A glutamine on a helix of the target, a ketosteroid isomerase-related protein from Mucilaginibacter, lay against asparagine and tyrosine side chains of the starting nanobody. Glutamates flanked it, and nearby a methionine-rich patch met the nanobody's CDR3 loop.

Target sequence: MTTKEIVQQVIDAFDNNDVEKILSFFADDVKWTMKGSSVTFMNGKNEVEQFLGGMEDVKMVSSTKEHIIVEGNTVAVDGLVQCKDKNGKDMAMYYADIYELENDKVKKVTSYIVDKKE

Starting nanobody: QVQLVESGGGLVQPGGSLRLSCAASGFTFSIRNMNWVRQPPGKGLEWVSGIRGKRSYPTYADSVEGRFTIIRDNDKKMVYLQMTSLKTEDTAVYYCARYELEEGRGPYLHEGQGTQVTVSS

Here is the predicted structure of the unmutated complex.
């Protein structure tokens, strides 16, 4: 599979909330940094799993992909996520995710997240 | 309102044991993944252990696997961290935590006030 095909499958798994499928594409020593109004670090597949599974009461409404840019083993994706929080309140965030792959696994993710509303 | 209250910290010698407790309220406890994280002196937060809400499957950082055990009790809304074979490197403030998604802030790790564990001769 190409780098683009791998990341497209990861994106599809995120869209379907398929945590096991997402994790199947991540390296055991993956690093994920999420940058918004605060910064969250996840080191290793176990931490990523705890993050992804901890969002079970948040409902994805839609996810758009404005750009998908591939350069070597790096893929950048940006767009808009719309969801409902645990109380059913609408939320929207602009995102940009940078994926870096090694040996056909996601080794690093850097995410930038900006609230649409404020 | 989500509340996480840690207890059970203290001073212990290397090789000793200690059990931390976390009382949770203000959310549907049984479906949420719960975590222990720690902050060693002069360092940032590091993840220690997590346990899934459904099926109660535990996971551990490499540095504590085999020595620490995470346990949840959904009826009592409690999470425990049983620590054995403690090392001076385990000295930290320990926090019970869960991931949150909050409008205006985005994703973040919500922690309690913490409990101090000191491993020293």
């Amino acid at each position: 599979m190409t780098t683009k095909e791998i990341v497209q499958q990861v994106i599809d798994a995120f869209d379907n909330n398929d945590v096991e499928k997402i994790l199947s594409f991540f390296a055991d020593d993956v690093k994920w940094t999420m940058k918004g109004s605060s910064v969250t670090f996840m080191n290793g597949k176990n931490e990523v799993e705890q993050f992804l599974g901890g969002m079970e009461d948040v409902k994805m409404v839609s996810s758009t992909k404005e750009h998908i840019i591939v350069e070597g083993n790096t893929v950048a994706v940006d767009g808009l996520v719309q969801c409902k929080d645990k109380n059913g309140k609408d939320m929207a965030m602009y995102y940009a995710d940078i994926y870096e792959l090694e040996n056909d696994k996601v080794k690093k993710v850097t995410s930038y997240i900006v609230d649409k509303k404020e | 309102q989500v509340q996480l209250v840690e207890s059970g910290g203290g001073l212990v010698q290397p090789g000793g044991s200690l059990r931390l407790s976390c009382a949770a309220s203000g959310f549907t406890f049984s479906i949420r993944n719960m975590n222990w994280v720690r902050q060693p002196p002069g360092k940032g937060l590091e993840w220690v252990s997590g346990i899934r809400g459904k099926r109660s499957y535990p996971t551990y950082a490499d540095s504590v696997e085999g020595r620490f055990t995470i346990i949840r009790d959904n009826d009592k809304k409690m999470v425990y961290l049983q620590m054995t074979s403690l090392k001076t490197e385990d000295t930290a403030v320990y926090y019970c935590a869960r991931y949150e998604l909050e409008e205006g802030r985005g994703p973040y790790l919500h922690e309690g006030q913490g409990t101090q564990v000191t491993v020293s001769s």

All structures and binding outcomes described here were computed, and none was measured. Residues are numbered sequentially along each chain, without an antibody numbering scheme. Each variant was a mutation of the template, meaning the best nanobody up to that point, and was compared with it.

## Variant 1: position 57

Arginine went in place of Tyr57, a CDR2 residue with no steady target contact. Predicted affinity rose sharply, and this variant became the template. Arg57 formed a salt bridge with target Glu49. Binder Ile51 and Thr59 gained hydrogen bonds to target Gln50, and binder Tyr99 to target Glu47, although binder Asn35 lost its packing against that glutamine. The new charge pair probably helped seat CDR2 along the acidic helix.

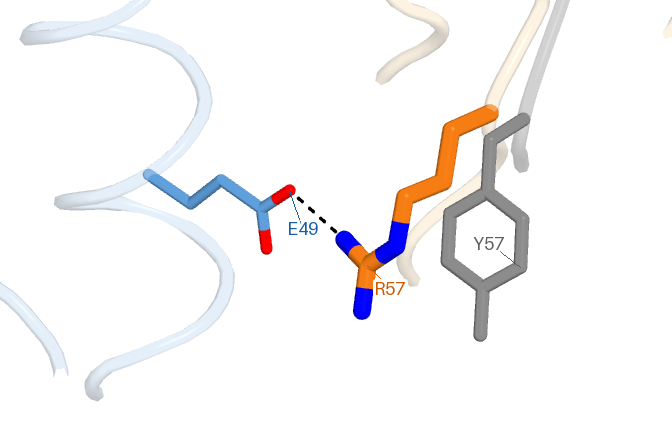
Arginine (orange) in place of Tyr57 (gray), with target Glu49 in blue. Only one of the repeated predictions is pictured each time, with dashes for its possible hydrogen bonds; the text counts only contacts that most of the models share.

## Variant 2: position 108

Leucine was put in place of Tyr108, which grazed target Ser38, Thr40 and Lys86 from CDR3. The calculation strongly disfavored the variant and gave no reliable bound structure. Such light contacts hardly explain the loss, though the ring may have supported the loop's shape.

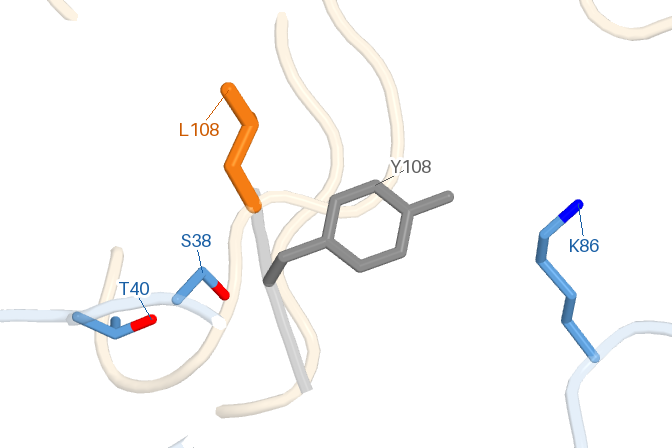
Leucine in place of Tyr108, overlaid on the template's pose, with target Ser38, Thr40 and Lys86.

## Variant 3: position 102

This variant had serine in place of Glu102, which rested against target Lys86. Predicted affinity stayed about level, and the template was kept. Ser102 only brushed target Met91, while binder Asn33 gained a hydrogen bond to the backbone of target Gly53. The glutamate's contact apparently contributed little.

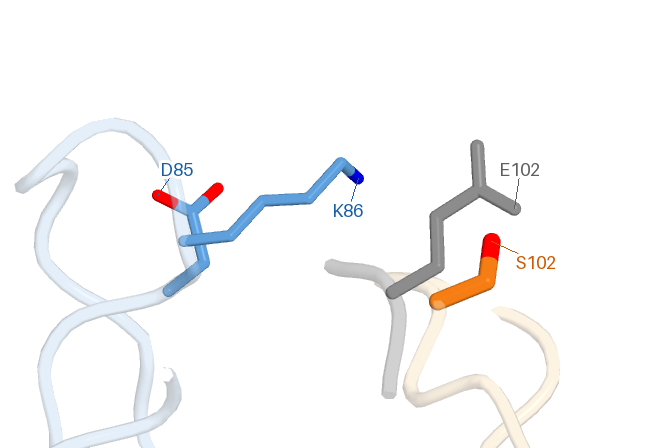
Serine in place of Glu102, with target Asp85 and Lys86.

## Variant 4: position 52

Tryptophan was tried in place of Arg52, a CDR2 residue that lay against target Glu49 and formed a salt bridge with it. The calculation had no clear preference, so arginine stayed. Trp52 hydrogen-bonded to target Glu49 and packed against it and Gly53, while binder Glu100 and Tyr108 gained polar contacts with target Lys86. A large side chain able to donate a hydrogen bond may have stood in for the charge pair.

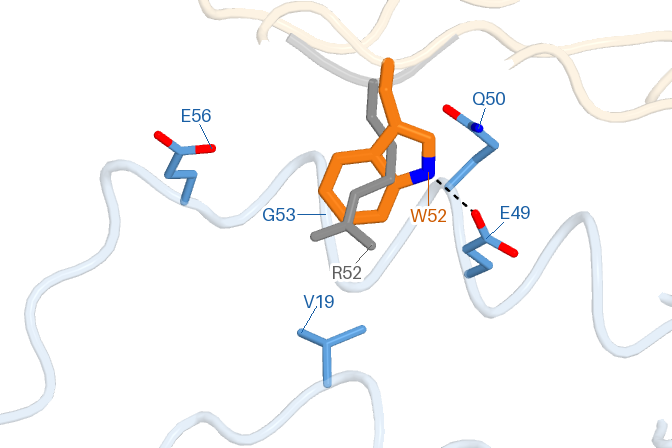
Tryptophan in place of Arg52, with target residues including Glu49, Gln50 and Gly53.

## Variant 5: position 55

Asparagine went in place of Arg55, which had no lasting contact with the target. The result was a better predicted binder and became the template. Asn55 found no steady partner either, but binder Arg57 gained a backbone hydrogen bond with target Gln50. Any benefit was probably indirect, perhaps because asparagine suited the CDR2 turn.

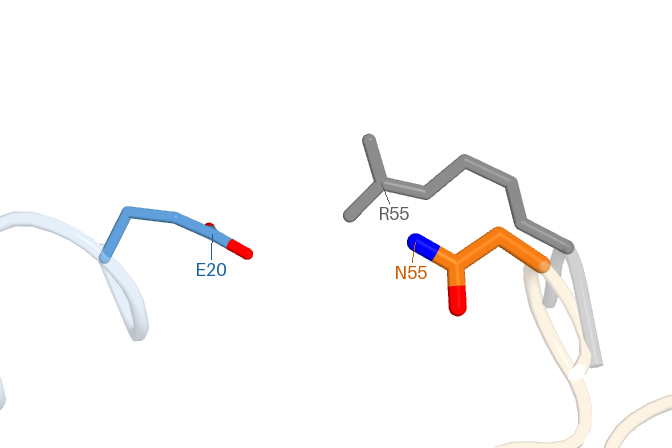
Asparagine in place of Arg55, with target Glu20.

## Variant 6: position 101

The mutation was phenylalanine in place of Leu101, which nestled among target Met55, Val58, Met91 and Met93. By the model, binding was about as likely as before, and leucine was retained. The ring kept the methionine contacts but lost the valine, suggesting that this nonpolar patch could accept more than one hydrophobic shape.

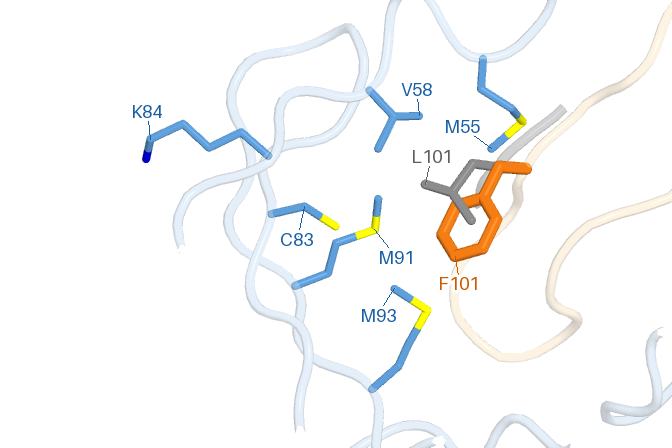
Phenylalanine in place of Leu101, with target residues including Met55, Val58, Met91 and Met93.

## Variant 7: position 98

At the base of CDR3, tryptophan went in place of Arg98, which only skimmed target Lys86. Predicted affinity fell steeply. Trp98 made no steady target contact, and hydrogen bonds disappeared from binder Arg52 and Arg57 to target Gln50, and from binder Thr59 to target Asn46. These distant losses suggest that the bulky ring shifted how the nanobody sat on the helix.

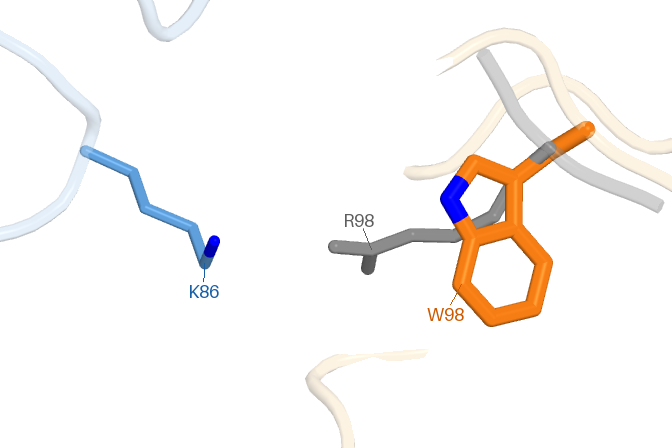
Tryptophan in place of Arg98, with target Lys86.

## Variant 8: position 51

Tyrosine was put in place of Ile51, whose backbone hydrogen-bonded to target Gln50. This was a far poorer predicted binder, and the model could not place it with confidence. Isoleucine here usually points into the nanobody's own fold, so a larger ring may have displaced the backbone that met the target.

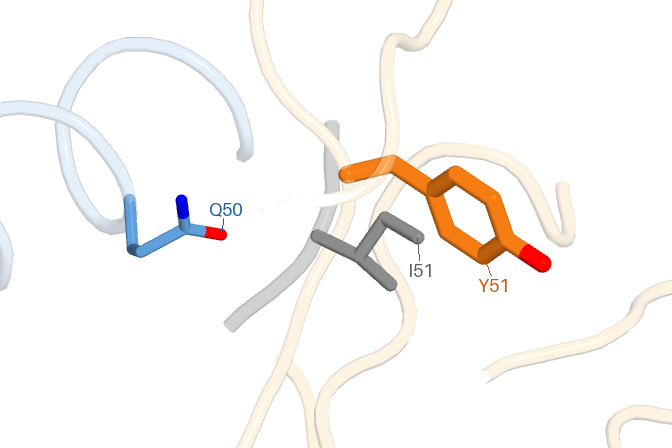
Tyrosine in place of Ile51, with target Gln50.

## Variant 9: position 50

This variant carried histidine in place of binder Gly50, which lightly touched target Gln50. The mutation was predicted to impair binding severely. No dependable complex emerged, but a plausible reason is that glycine left room for the target's glutamine and an imidazole ring filled it.

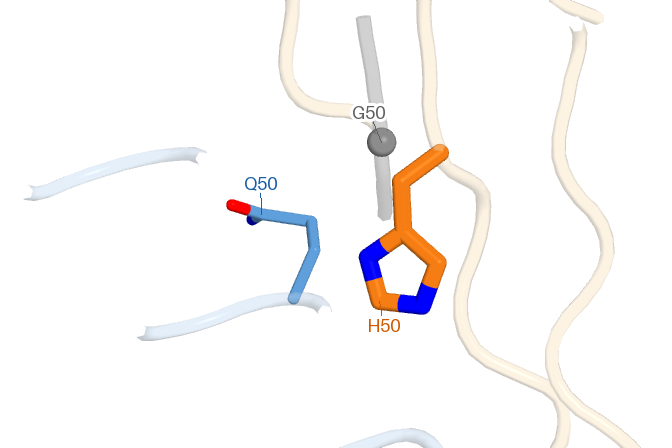
Histidine in place of binder Gly50, with target Gln50.

## Variant 10: position 52

Asparagine was tried in place of Arg52, which in this template formed salt bridges with target Glu20 and Glu49 and a backbone hydrogen bond with Gln50. The variant was disfavored by the calculation. Asn52 hydrogen-bonded to target Gln50 but engaged neither glutamate, and binder Arg57 and Thr59 lost some helix contacts. Asparagine was probably too short to reach the acids.

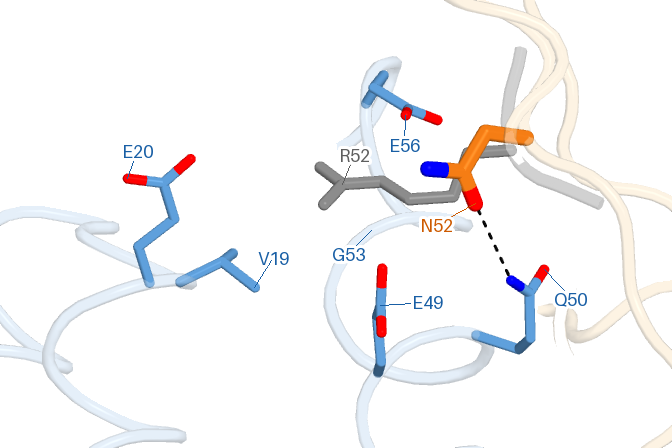
Asparagine in place of Arg52, with target residues including Glu20, Glu49 and Gln50.

## Variant 11: position 57

Asparagine went in place of Arg57, which lay along target Glu49 in a salt bridge and made a backbone hydrogen bond with Gln50. By the model, the variant was much less likely to bind. Asn57 merely grazed those residues, and binder Arg52 also loosened its hold on them. The short amide seemed unable to secure the glutamate.

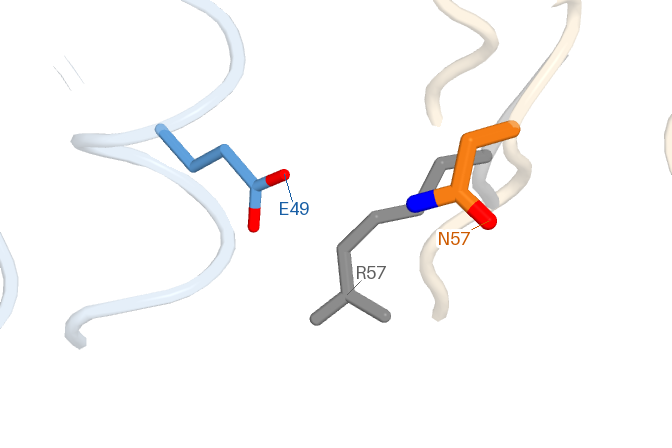
Asparagine in place of Arg57, with target Glu49.

## Variant 12: position 104

In CDR3, isoleucine was put in place of Gly104, whose backbone hydrogen-bonded to target Asp115. A large fall in predicted affinity followed, with no trustworthy binding geometry. A branched side chain may have crowded the target's strands or prevented a loop conformation open to glycine.

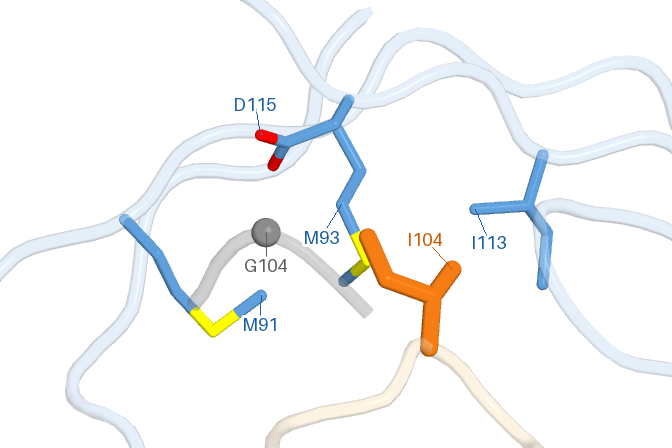
Isoleucine in place of Gly104, overlaid on the template's pose, with target Met91, Met93, Ile113 and Asp115.

## Variant 13: position 57

Valine was tried in place of Arg57, the partner of target Glu49 and Gln50. The calculation heavily disfavored it. Val57 held no steady contact, and binder Ile51, Arg52 and Thr59 lost hydrogen bonds to the helix, while binder Asn35 returned to target Gln50. A small nonpolar group cannot pair with a carboxylate, which probably let the neighboring segment slip.

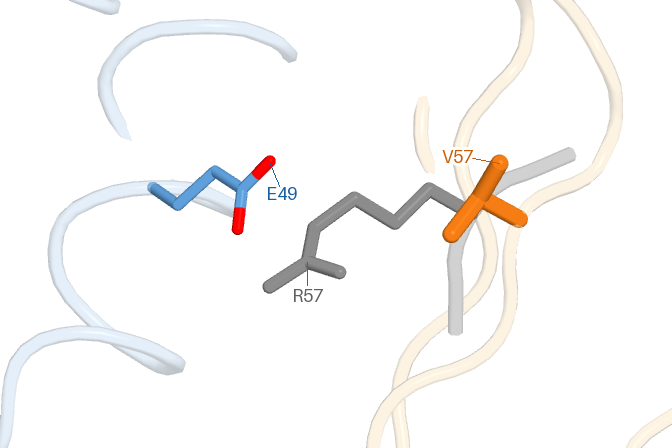
Valine in place of Arg57, with target Glu49.

## Variant 14: position 57

Histidine was tried in place of Arg57, again the partner of target Glu49 and Gln50. Predicted affinity was essentially unchanged, and the template stood. His57 hydrogen-bonded to the glutamate and kept the backbone bond to the glutamine. Binder Arg52 traded its salt bridges for hydrogen bonds to the backbone of target Glu49 and Leu52. A well-placed polar bond from position 57 thus seemed to matter more than a full positive charge.

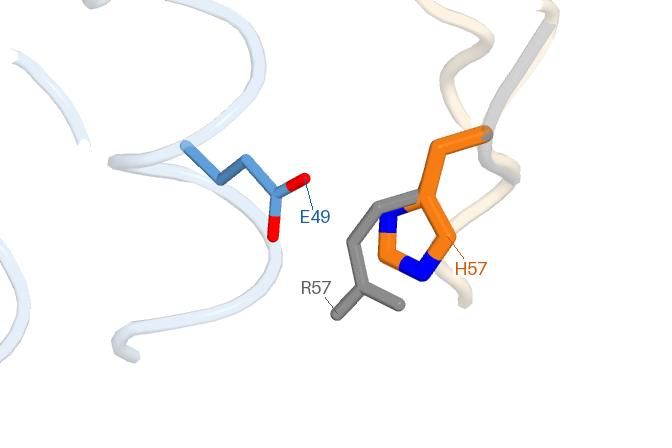
Histidine in place of Arg57, with target Glu49.

## Variant 15: position 52

Phenylalanine went in place of Arg52, which engaged target Glu20, Glu49 and Gln50. The variant was a poorer predicted binder. Phe52 packed against target Glu49 and Gln50 without polar bonds, and binder Ile51 and Arg57 lost their backbone bonds to that glutamine. Set beside tryptophan, this suggests that aromatic bulk was insufficient without a hydrogen-bond donor.

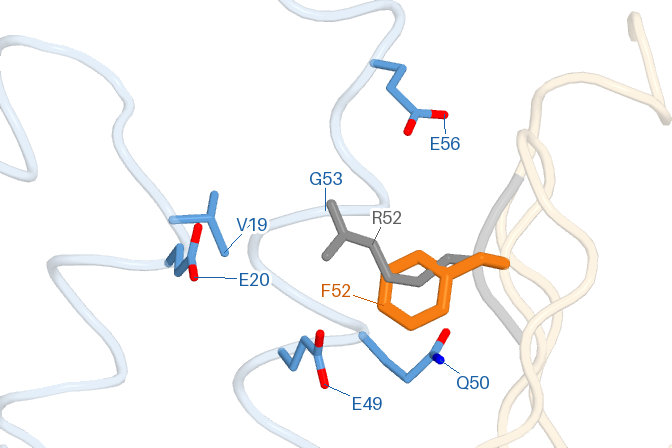
Phenylalanine in place of Arg52, with target residues including Glu20, Glu49 and Gln50.

## Variant 16: position 102

The mutation was methionine in place of Glu102, which in this template made only glancing contact with target Asp85, Lys86 and Met91. It was predicted neither to improve nor to impair binding, and was not carried forward. Met102 just brushed target Met91, as serine had, so this side chain appeared to matter little.

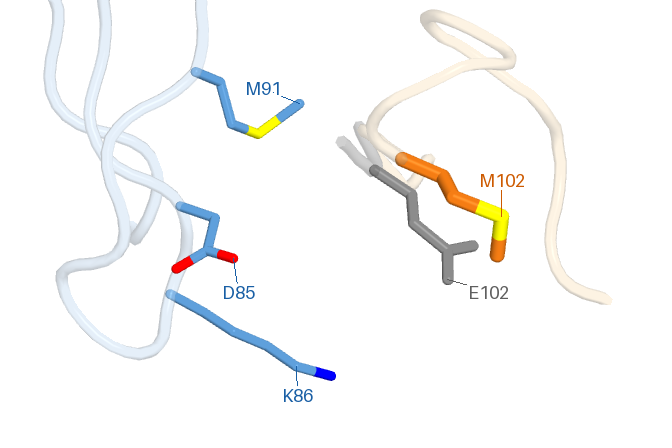
Methionine in place of Glu102, with target Asp85, Lys86 and Met91.

## Variant 17: position 33

In CDR1, alanine went in place of Asn33, which hydrogen-bonded to target Gln50 and lay against Gly53 and Gly54. The calculation favored the variant, making it the template. Ala33 packed against target Gln50 and Gly53. Binder Arg52 gained packing on that glutamine, and binder Tyr108 a hydrogen bond to target Lys86. A methyl group may have fitted this flat, glycine-bearing stretch of helix well enough to outweigh the lost hydrogen bonds.

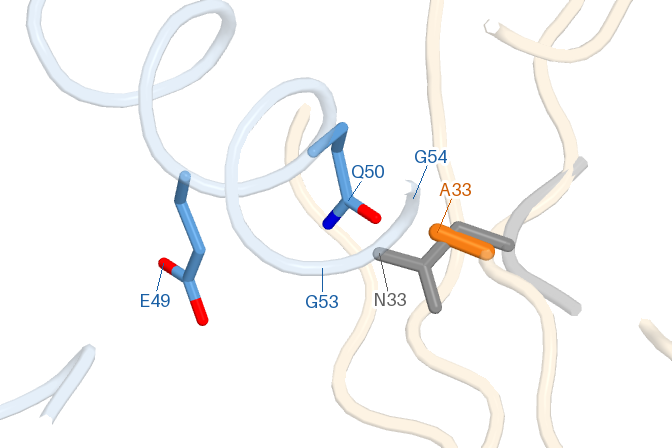
Alanine in place of Asn33, with target Glu49, Gln50, Gly53 and Gly54.

## The resulting design

The best design carried arginine in place of Tyr57, asparagine in place of Arg55 and alanine in place of Asn33. It was a far better predicted binder than the start, and its interface was modelled with confidence.

Final nanobody: QVQLVESGGGLVQPGGSLRLSCAASGFTFSIRAMNWVRQPPGKGLEWVSGIRGKNSRPTYADSVEGRFTIIRDNDKKMVYLQMTSLKTEDTAVYYCARYELEEGRGPYLHEGQGTQVTVSS

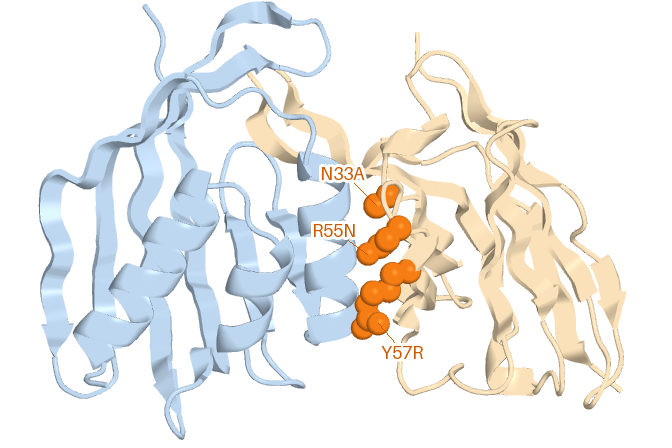
The final complex, with the target pale blue, the nanobody pale orange and the side chains that differ from the start as orange spheres.

## What the predictions favored

Along the target helix, the predictions favored side chains at binder positions 52 and 57 that could reach and bond with target Glu49. Arginine served at both, with tryptophan comparable at 52 and histidine at 57. Asparagine at either, phenylalanine at 52, and valine or tyrosine at 57 fared worse. Around target Gln50, the preferred binder offered backbone hydrogen bonds from Gly50 and Ile51 and a small alanine at 33. Asparagine was preferred to arginine at binder position 55, without steady contact.

In CDR3, the favored designs put a hydrophobic residue, leucine or phenylalanine, at 101 against the target's methionines, while position 102 tolerated varied chemistry. Salt bridges from binder Arg32 to target Asp57 and from binder Glu103 to target Lys89 appeared in both the starting and final models, but were not tested by mutation. The calculations argued against adding bulk at binder Gly50, Ile51 or Gly104, and against tryptophan at 98 or leucine at 108, even though the original residues there touched the target only lightly or through their backbone.